User: The target is a cofilin-like protein from the abalone Haliotis, possibly a single domain, and the binder is a 91-residue minibinder. Where do they meet?

Target: MASGITLDEEALDFIAKDTKGHVYKYVIFKINDKKTKICLDQIRLISDLGADCKTVEADKEEFKRLGEIVPKDNMRYIMYTYVDQTNNYQRSLIRWLGPDAKVNIRMVYASSENVIRNRLGGKLTKLMLEDEFQYPQDIFQAEDPQKKLSN

Starting binder: DDEADEFMSKEELEKFVEKNPKGGIKKFYKALLKLDKKNKKKLGIEVDDDDDEEDEEEIDDILENMDSKQKKKVVFELFEYYLELLRKLNQ

The two are predicted to dock like this:
């Protein structure tokens, strides 16, 4: 693409690794200050979690900790591996909209979402969180989260 | 989030971008900045006018790097944020 924002090579490598299995609890992407690339911000490995990490309760605690590091004055794309109602890992793409994010930042993240989404394959729960990083109970515990995305 | 059924159809958004894609987005962006400032002042959040001038200069660079599909997406999502700000200000 001659114009617009693209994924940098490190971010592409992390997306490719995660499609082979549930390796990351989360991968946080950000758009760089020059607004030319979607870059890796932070990761957390599932292997770094405790022994009983595959429960809804443990998932909520990790989600809460993730909410403590997302910026209030900016946005992020987050690949998050959540635990569903049957204690199975599911993949999600979260767009975080901080309440104090400037309008130009909102423009850039809105225009670039398809760049990252088009690289993600398989079953993917997509959602937007704004103002507060609240655990999305109705989506993560739904029997068919794809139905909720079509509303 | 690629589509909004209740307020502006995807077709209406595409026509808006096609009419005046760069000038129209920039005019809309400026209107949105005014609403954002009003909302922040209503909430008691401090607003810095110097940041607005830097942000406007940056928007030319941002728009220069967008294709037509990206511009349509931006218009749609900024319009939804605009409606959200109007709702907040009317409460």

Reply: The site centers on a helical stretch of the target, where V103, M107 and V108 offer hydrophobic surface beside N104 and R106. The target's K35, R95, K102 and E113 add charges around it. The binder approaches with helices 2, 3 and 4. All complexes here are modelled, so both structures and binding outcomes are predictions, not measurements.

User: Binder I59, in helix 3, rests against the target's M107. What does I59V do?

Reply: It is expected to help, and this design becomes the parent, the best so far and the basis for further substitutions. V59 still touches target M107, and binder L63 now joins it. Removing a methyl group may let the helix settle more comfortably around the methionine.

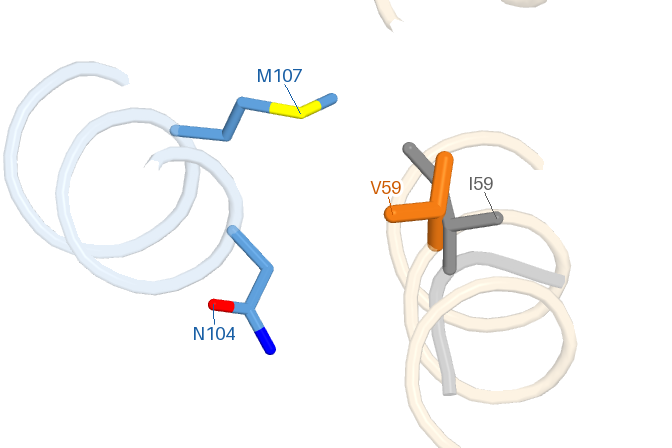
I59V beside target N104 and M107, with the old side chain gray, the new one orange and target residues blue. Dashes in these pictures mark polar contacts in a single prediction; the discussion ignores those that don't recur across predictions.

User: What about E3D/E6F/D36F/E46D? D36, in helix 2, touches target V103, while the others are loop residues without lasting target contacts.

Reply: The combination is expected to hurt badly and is dropped. No reliable binding arrangement emerges. A phenyl ring at 36 might crowd target V103, but the substitutions cannot be judged separately.

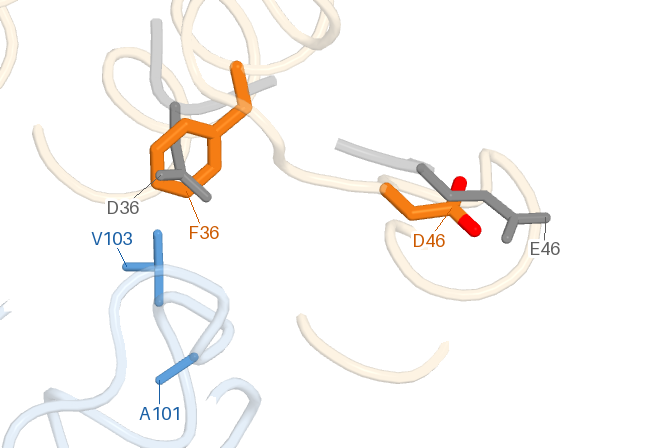
D36F and E46D near target A101 and V103, overlaid on the parent's pose.

User: Binder L63 now touches target M107, and Y81, in helix 4, lies against target R106. How does L63F/Y81V fare?

Reply: This is expected to hurt greatly, leaving the binder's placement uncertain, so the parent stays. Phenylalanine may be too bulky at 63, or valine too short to cover the arginine.

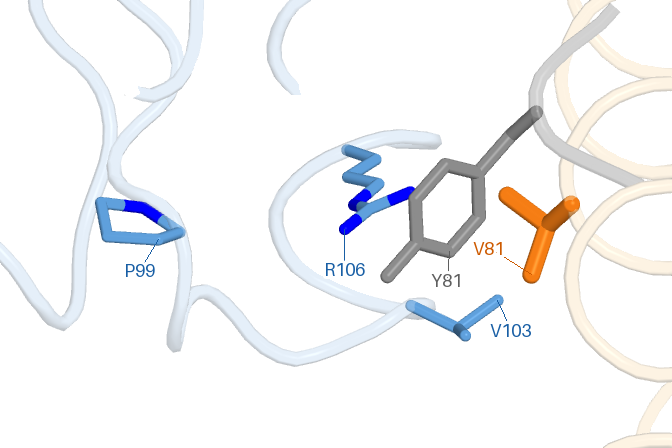
Y81V with target P99, V103 and R106.

User: L32E/I62A changes a helix 2 contact with target V103 and a helix 3 contact with target V108. What happens?

Reply: The pair is expected to hurt and is not kept. E32 still meets target V103, but A62 only grazes target S111. Binder Y29 also loses target M107, and binder E77 loses target A110. A charge against valine and a shortened hydrophobic side chain could both weaken the packing.

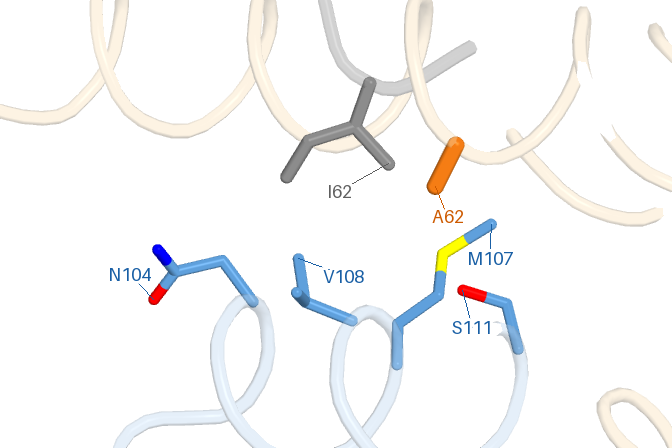
I62A among target N104, M107, V108 and S111.

User: And D5E/E58G/E77R/K88G? Loop residue D5 has no stable target contact. E58, in helix 3, pairs with target K35 and hydrogen-bonds to target N104. In helix 4, E77 and K88 form salt bridges with target R95 and D131, respectively.

Reply: Together they are expected to hurt severely, with no dependable pose, and none is retained. Arginine at 77 would face another positive charge, and glycines tend to destabilize helices. Either could contribute.

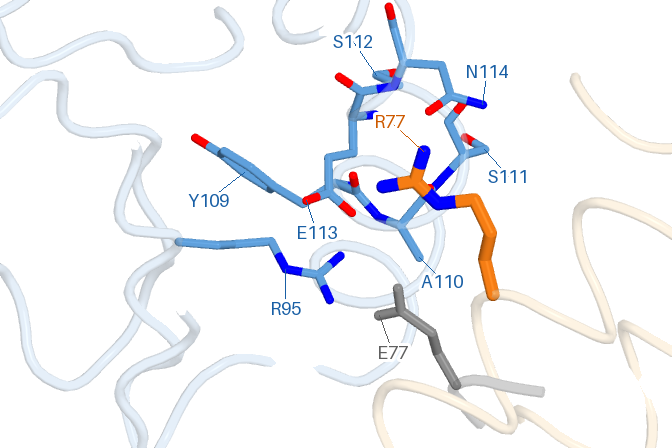
E77R near target R95, A110 and E113, superimposed on the parent's pose.

User: What does E6F/I62L do? E6 sits in a loop with no steady hold on the target, and I62 touches target V108.

Reply: This design is expected to help and becomes the parent. L62 reaches both M107 and V108 on the target. Binder V59 gains target N104, while binder L63 largely lets go of target M107. Leucine branches farther from the backbone than isoleucine, which may suit this patch. F6 makes no persistent contact, though an indirect contribution remains possible.

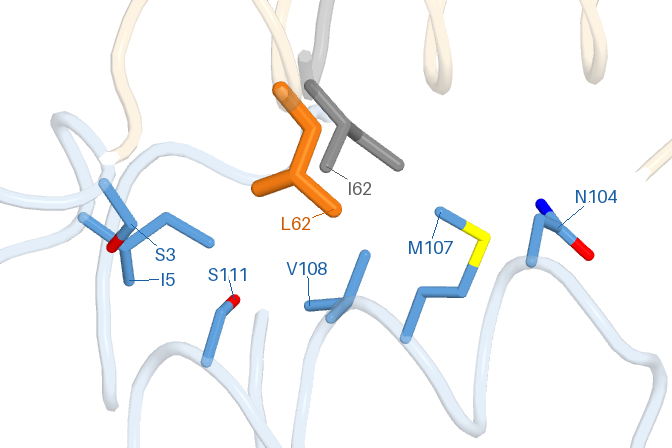
I62L with target N104, M107, V108 and S111.

User: Binder K40, in helix 2, touches target D100 and hydrogen-bonds to its backbone. Y81 lies on target R106. What about K40V/Y81F?

Reply: They are expected to hurt a great deal and are discarded. The complex has no trustworthy arrangement. Valine cannot supply lysine's side-chain hydrogen bond, and phenylalanine lacks tyrosine's hydroxyl, so either lost polar group might matter.

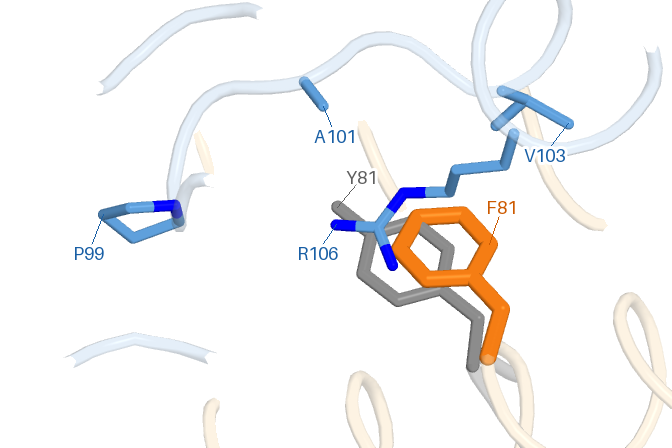
Y81F near target P99, V103 and R106.

User: How about D2E/L63G/K73E/Y81K? Loop residue D2 has no regular contact, L63 brushes target M107, and Y81 meets target R106. K73, in helix 4, touches target A110 and pairs with target E113, close to target R95 and R117.

Reply: This set is expected to hurt heavily, and the parent stands. The binder finds no convincing position. E73 would face the target's glutamate and K81 its arginine, so repulsion is plausible, as is a helix loosened by G63.

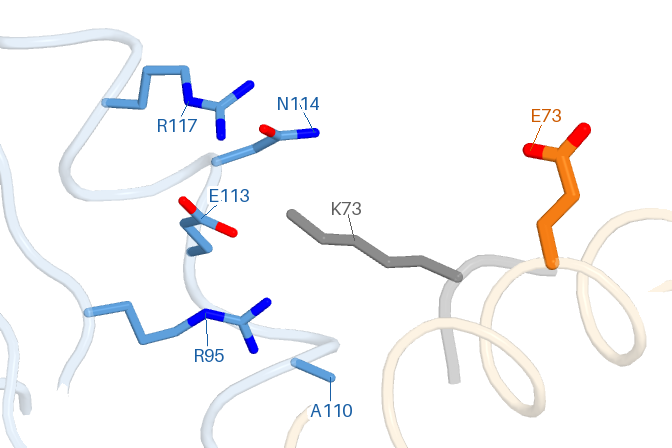
K73E near target R95, E113 and R117, laid over the parent's pose.

User: What does Y81Q do alone to that contact with target R106?

Reply: By itself it is expected to hurt sharply, so tyrosine stays. Q81 still touches target R106, and binder D36 even gains a salt bridge to that arginine, while binder V74 gains target A110. The contacts alone do not explain the loss. Tyrosine's broad ring and hydroxyl may together provide a fit that glutamine cannot.

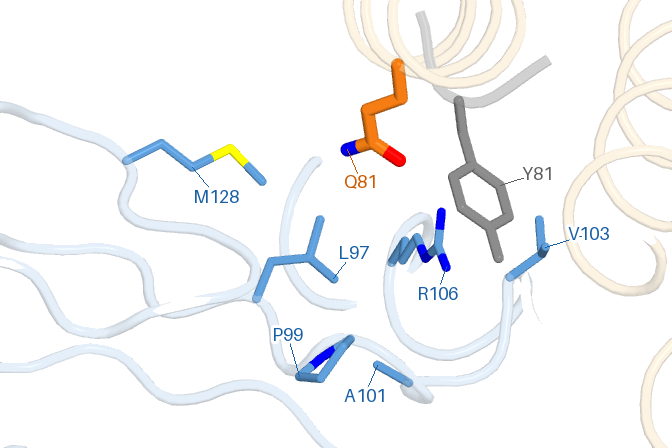
Y81Q with target P99, V103 and R106.

User: Binder Y29, in helix 2, spans target V103, N104 and M107, and V59 touches the latter two. What follows from Y29F/V59Y?

Reply: The pair is expected to hurt substantially and is set aside. F29 keeps only target M107, and Y59 meets target V103 and M107. Binder L33, L63 and V74 gain contacts, but binder D55 loses its salt bridge to target K102. A large ring at 59 may shift the helices, although Y29's missing hydroxyl could also matter.

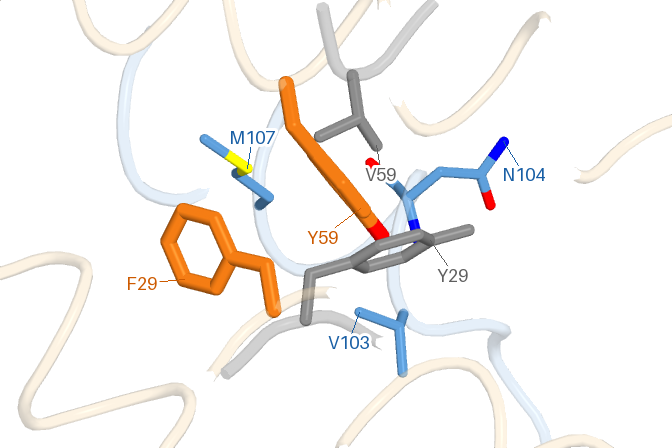
V59Y and Y29F around target V103, N104 and M107.

User: And I25Y/M66I? I25, in helix 2, just brushes target M107, and loop residue M66 rests on target S111.

Reply: This is expected to hurt, so neither is kept. Y25 has no lasting target contact, and I66 touches target S3 instead of S111. Binder Y29 loses target N104, despite gains by binder K40, I45 and L62. Methionine's flexible reach may suit 66 better, but its effect is not isolated.

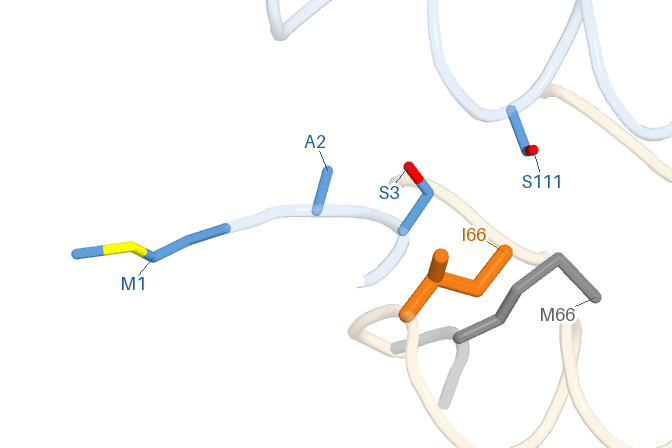
M66I near target A2, S3 and S111.

User: What about D36M/D55L/L62Q/Q70W? D36 touches target V103, and L62 target M107 and V108. D55, in helix 3, pairs with target K102 and hydrogen-bonds to target N104. Q70, in helix 4, hydrogen-bonds to the backbone of target S111.

Reply: These are expected to hurt severely and go no further. No credible pose is predicted. Leucine removes a charge from a polar spot, while glutamine puts an amide on a hydrophobic one. Both look like mismatches, though the other substitutions may share the blame.

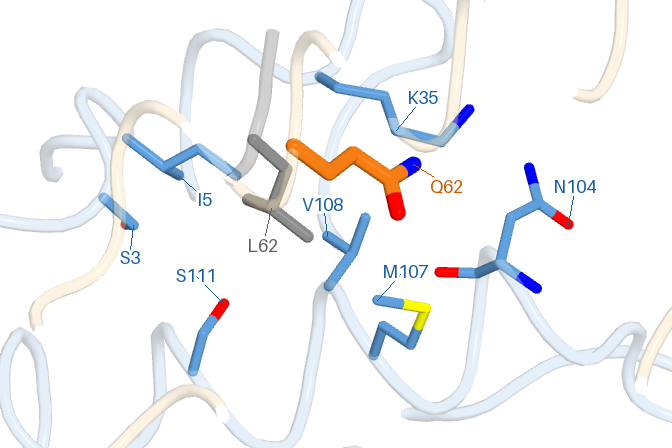
L62Q near target M107, V108 and S111, overlaid on the parent's pose.

User: E58V/N65Q lies in helix 3, where E58 engages target K35 and N104, and N65 touches target S3. What is the outcome?

Reply: It is expected to hurt, and the parent remains. V58 keeps only packing against target K35, and Q65 hydrogen-bonds to the backbone of target A2. Binder D55 switches its salt bridge from target K102 to K35, binder V59 loses target N104, and binder K40 loses its hydrogen bond to target D100. That rearrangement may be the cost.

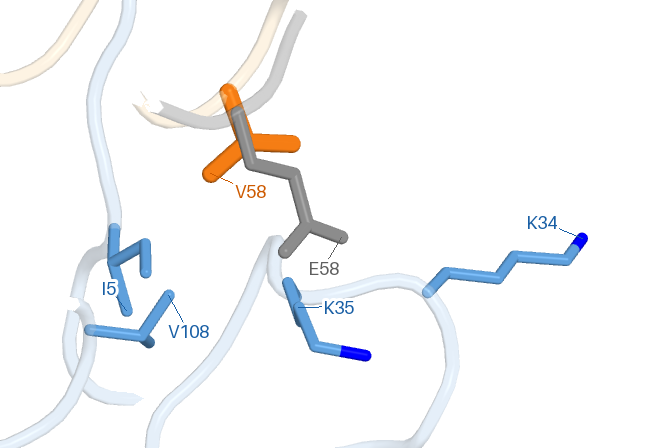
E58V near target K35 and V108, with the parent laid onto the new pose.

User: And L33A/L43K/E58I/F79Q? In helix 2, L33 grazes target V103 and L43 has no steady contact. Neither does F79, in helix 4. E58 again starts out engaging target K35 and N104.

Reply: The combination is expected to help, and all four pass into the new parent. K43 forms a salt bridge with target D100, and I58 lies against target K35. A33 still grazes target V103, and Q79 makes no stable contact. Binder D55 and K73 gain backbone hydrogen bonds involving target N104 and A110, respectively, while binder E77 loses target A110. The new charge pair may contribute, though no substitution is isolated. The salt bridge at 58 appears dispensable here.

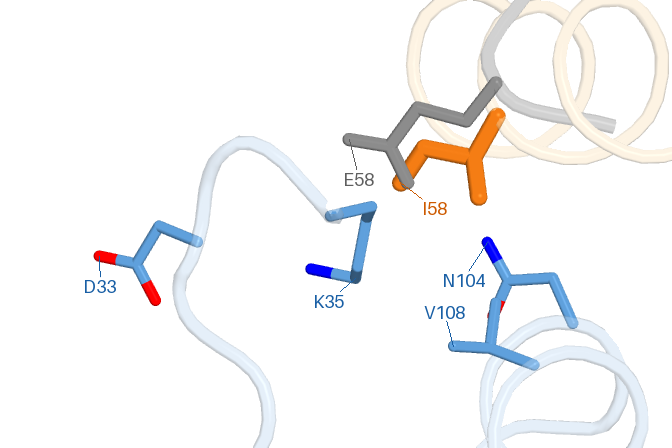
E58I with target K35, N104 and V108.

User: What does D51E/I58W/E77K/L78M do? D51, in helix 3, pairs with target K102, and I58 touches target K35. In helix 4, E77 pairs with target R95 and L78 touches target M107.

Reply: It is expected to hurt greatly and is dropped. E51 and M78 keep their partners and W58 adds target V108, but K77 loses the salt bridge. Binder V59 loses target N104 and M107, and binder D55 its backbone hydrogen bond. Tryptophan may wedge helix 3 away, and the charge reversal may add to the cost.

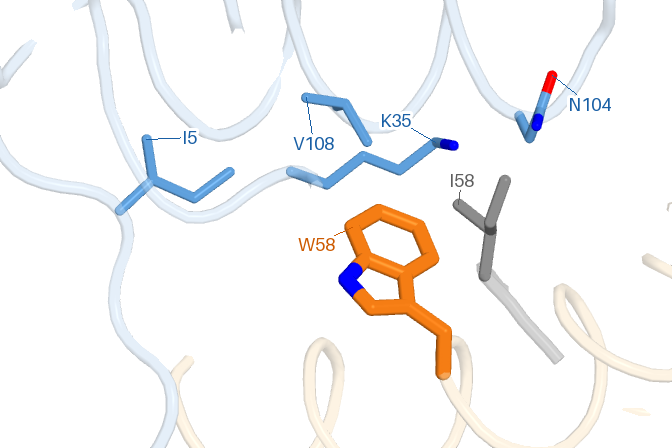
I58W among target K35, N104 and V108.

User: Binder Q70 now touches target A2 and S3 and hydrogen-bonds to the backbone of target S3 and S111. How does Q70E compare?

Reply: It is expected to make little difference, so the parent keeps glutamine. E70 touches target A2 and S111 and hydrogen-bonds to target N114, while binder D67 gains a backbone hydrogen bond with target A2. The new bonds may offset those lost.

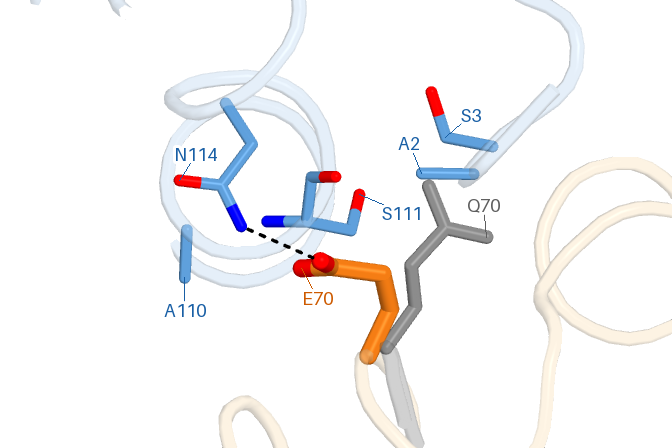
Q70E with target A2, S3, S111 and N114.

User: What about Y81Q/E84N? Y81 lies on target R106, and E84, also in helix 4, sits near the like-charged target D131.

Reply: The pair is expected to hurt badly and is not adopted. Q81 hydrogen-bonds to target R106, N84 has no lasting contact, and the backbone hydrogen bonds that binder D55 and K73 had gained disappear. Removing a repulsion apparently cannot make up for losing tyrosine.

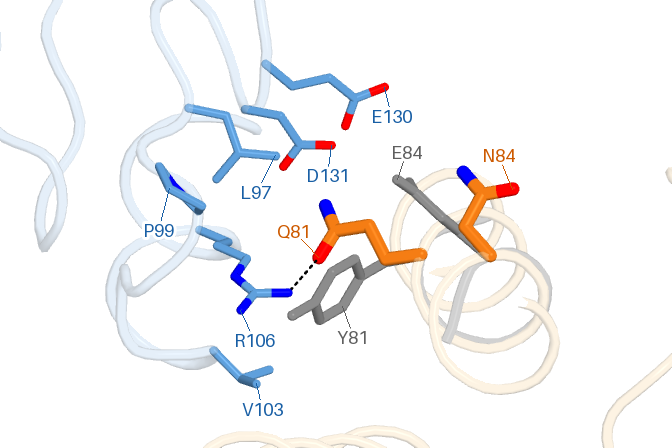
Y81Q and E84N near target R106 and D131.

User: And Q70E/L78Y, changing the contacts with target A2, S3 and S111 along with L78's contact with target M107?

Reply: This is expected to hurt severely, without a reliable pose, and the parent is unchanged. Since Q70E alone is about neutral, L78Y is the likely cause. Tyrosine may be too large or polar beside the methionine.

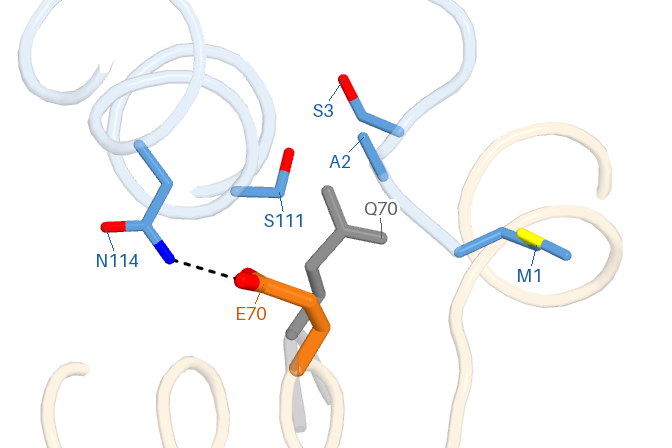
Q70E near target A2, S3, S111 and N114.

User: Which design is best overall?

Reply: The one carrying E6F/L33A/L43K/E58I/I59V/I62L/F79Q. It is predicted to bind far better than the starting design, with a confidently modelled interface.

Final binder: DDEADFFMSKEELEKFVEKNPKGGIKKFYKALAKLDKKNKKKKGIEVDDDDDEEDEEIVDDLLENMDSKQKKKVVFELQEYYLELLRKLNQ

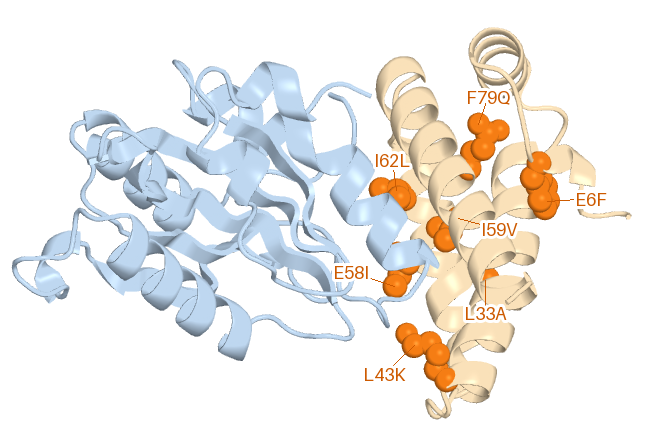
The final complex, with the target pale blue, the binder pale orange and side chains that differ from the start as orange spheres.

User: What does this target want from a binder?

Reply: The predictions favor a closely fitted hydrophobic center over target V103, M107 and V108, formed by binder Y29, L32, V59, L62, V74 and L78. They also favor tyrosine at binder position 81, against target R106. Single substitutions give the clearest evidence for V59 and Y81, while most other preferences are inferred from combinations.

Around that center, they favor complementary charges: binder K40 and K43 at target D100, binder D51 and D55 at target K102, binder E77 at target R95, binder K73 at target E113 and binder K88 at target D131. Binder position 58 accepts isoleucine, and 70 takes glutamine or glutamate.

They argue against replacing Y81, putting bulky rings at binder positions 58, 59 or 78, making 62 small or polar, introducing glycine into the helices, and reversing the charges at 73 or 77.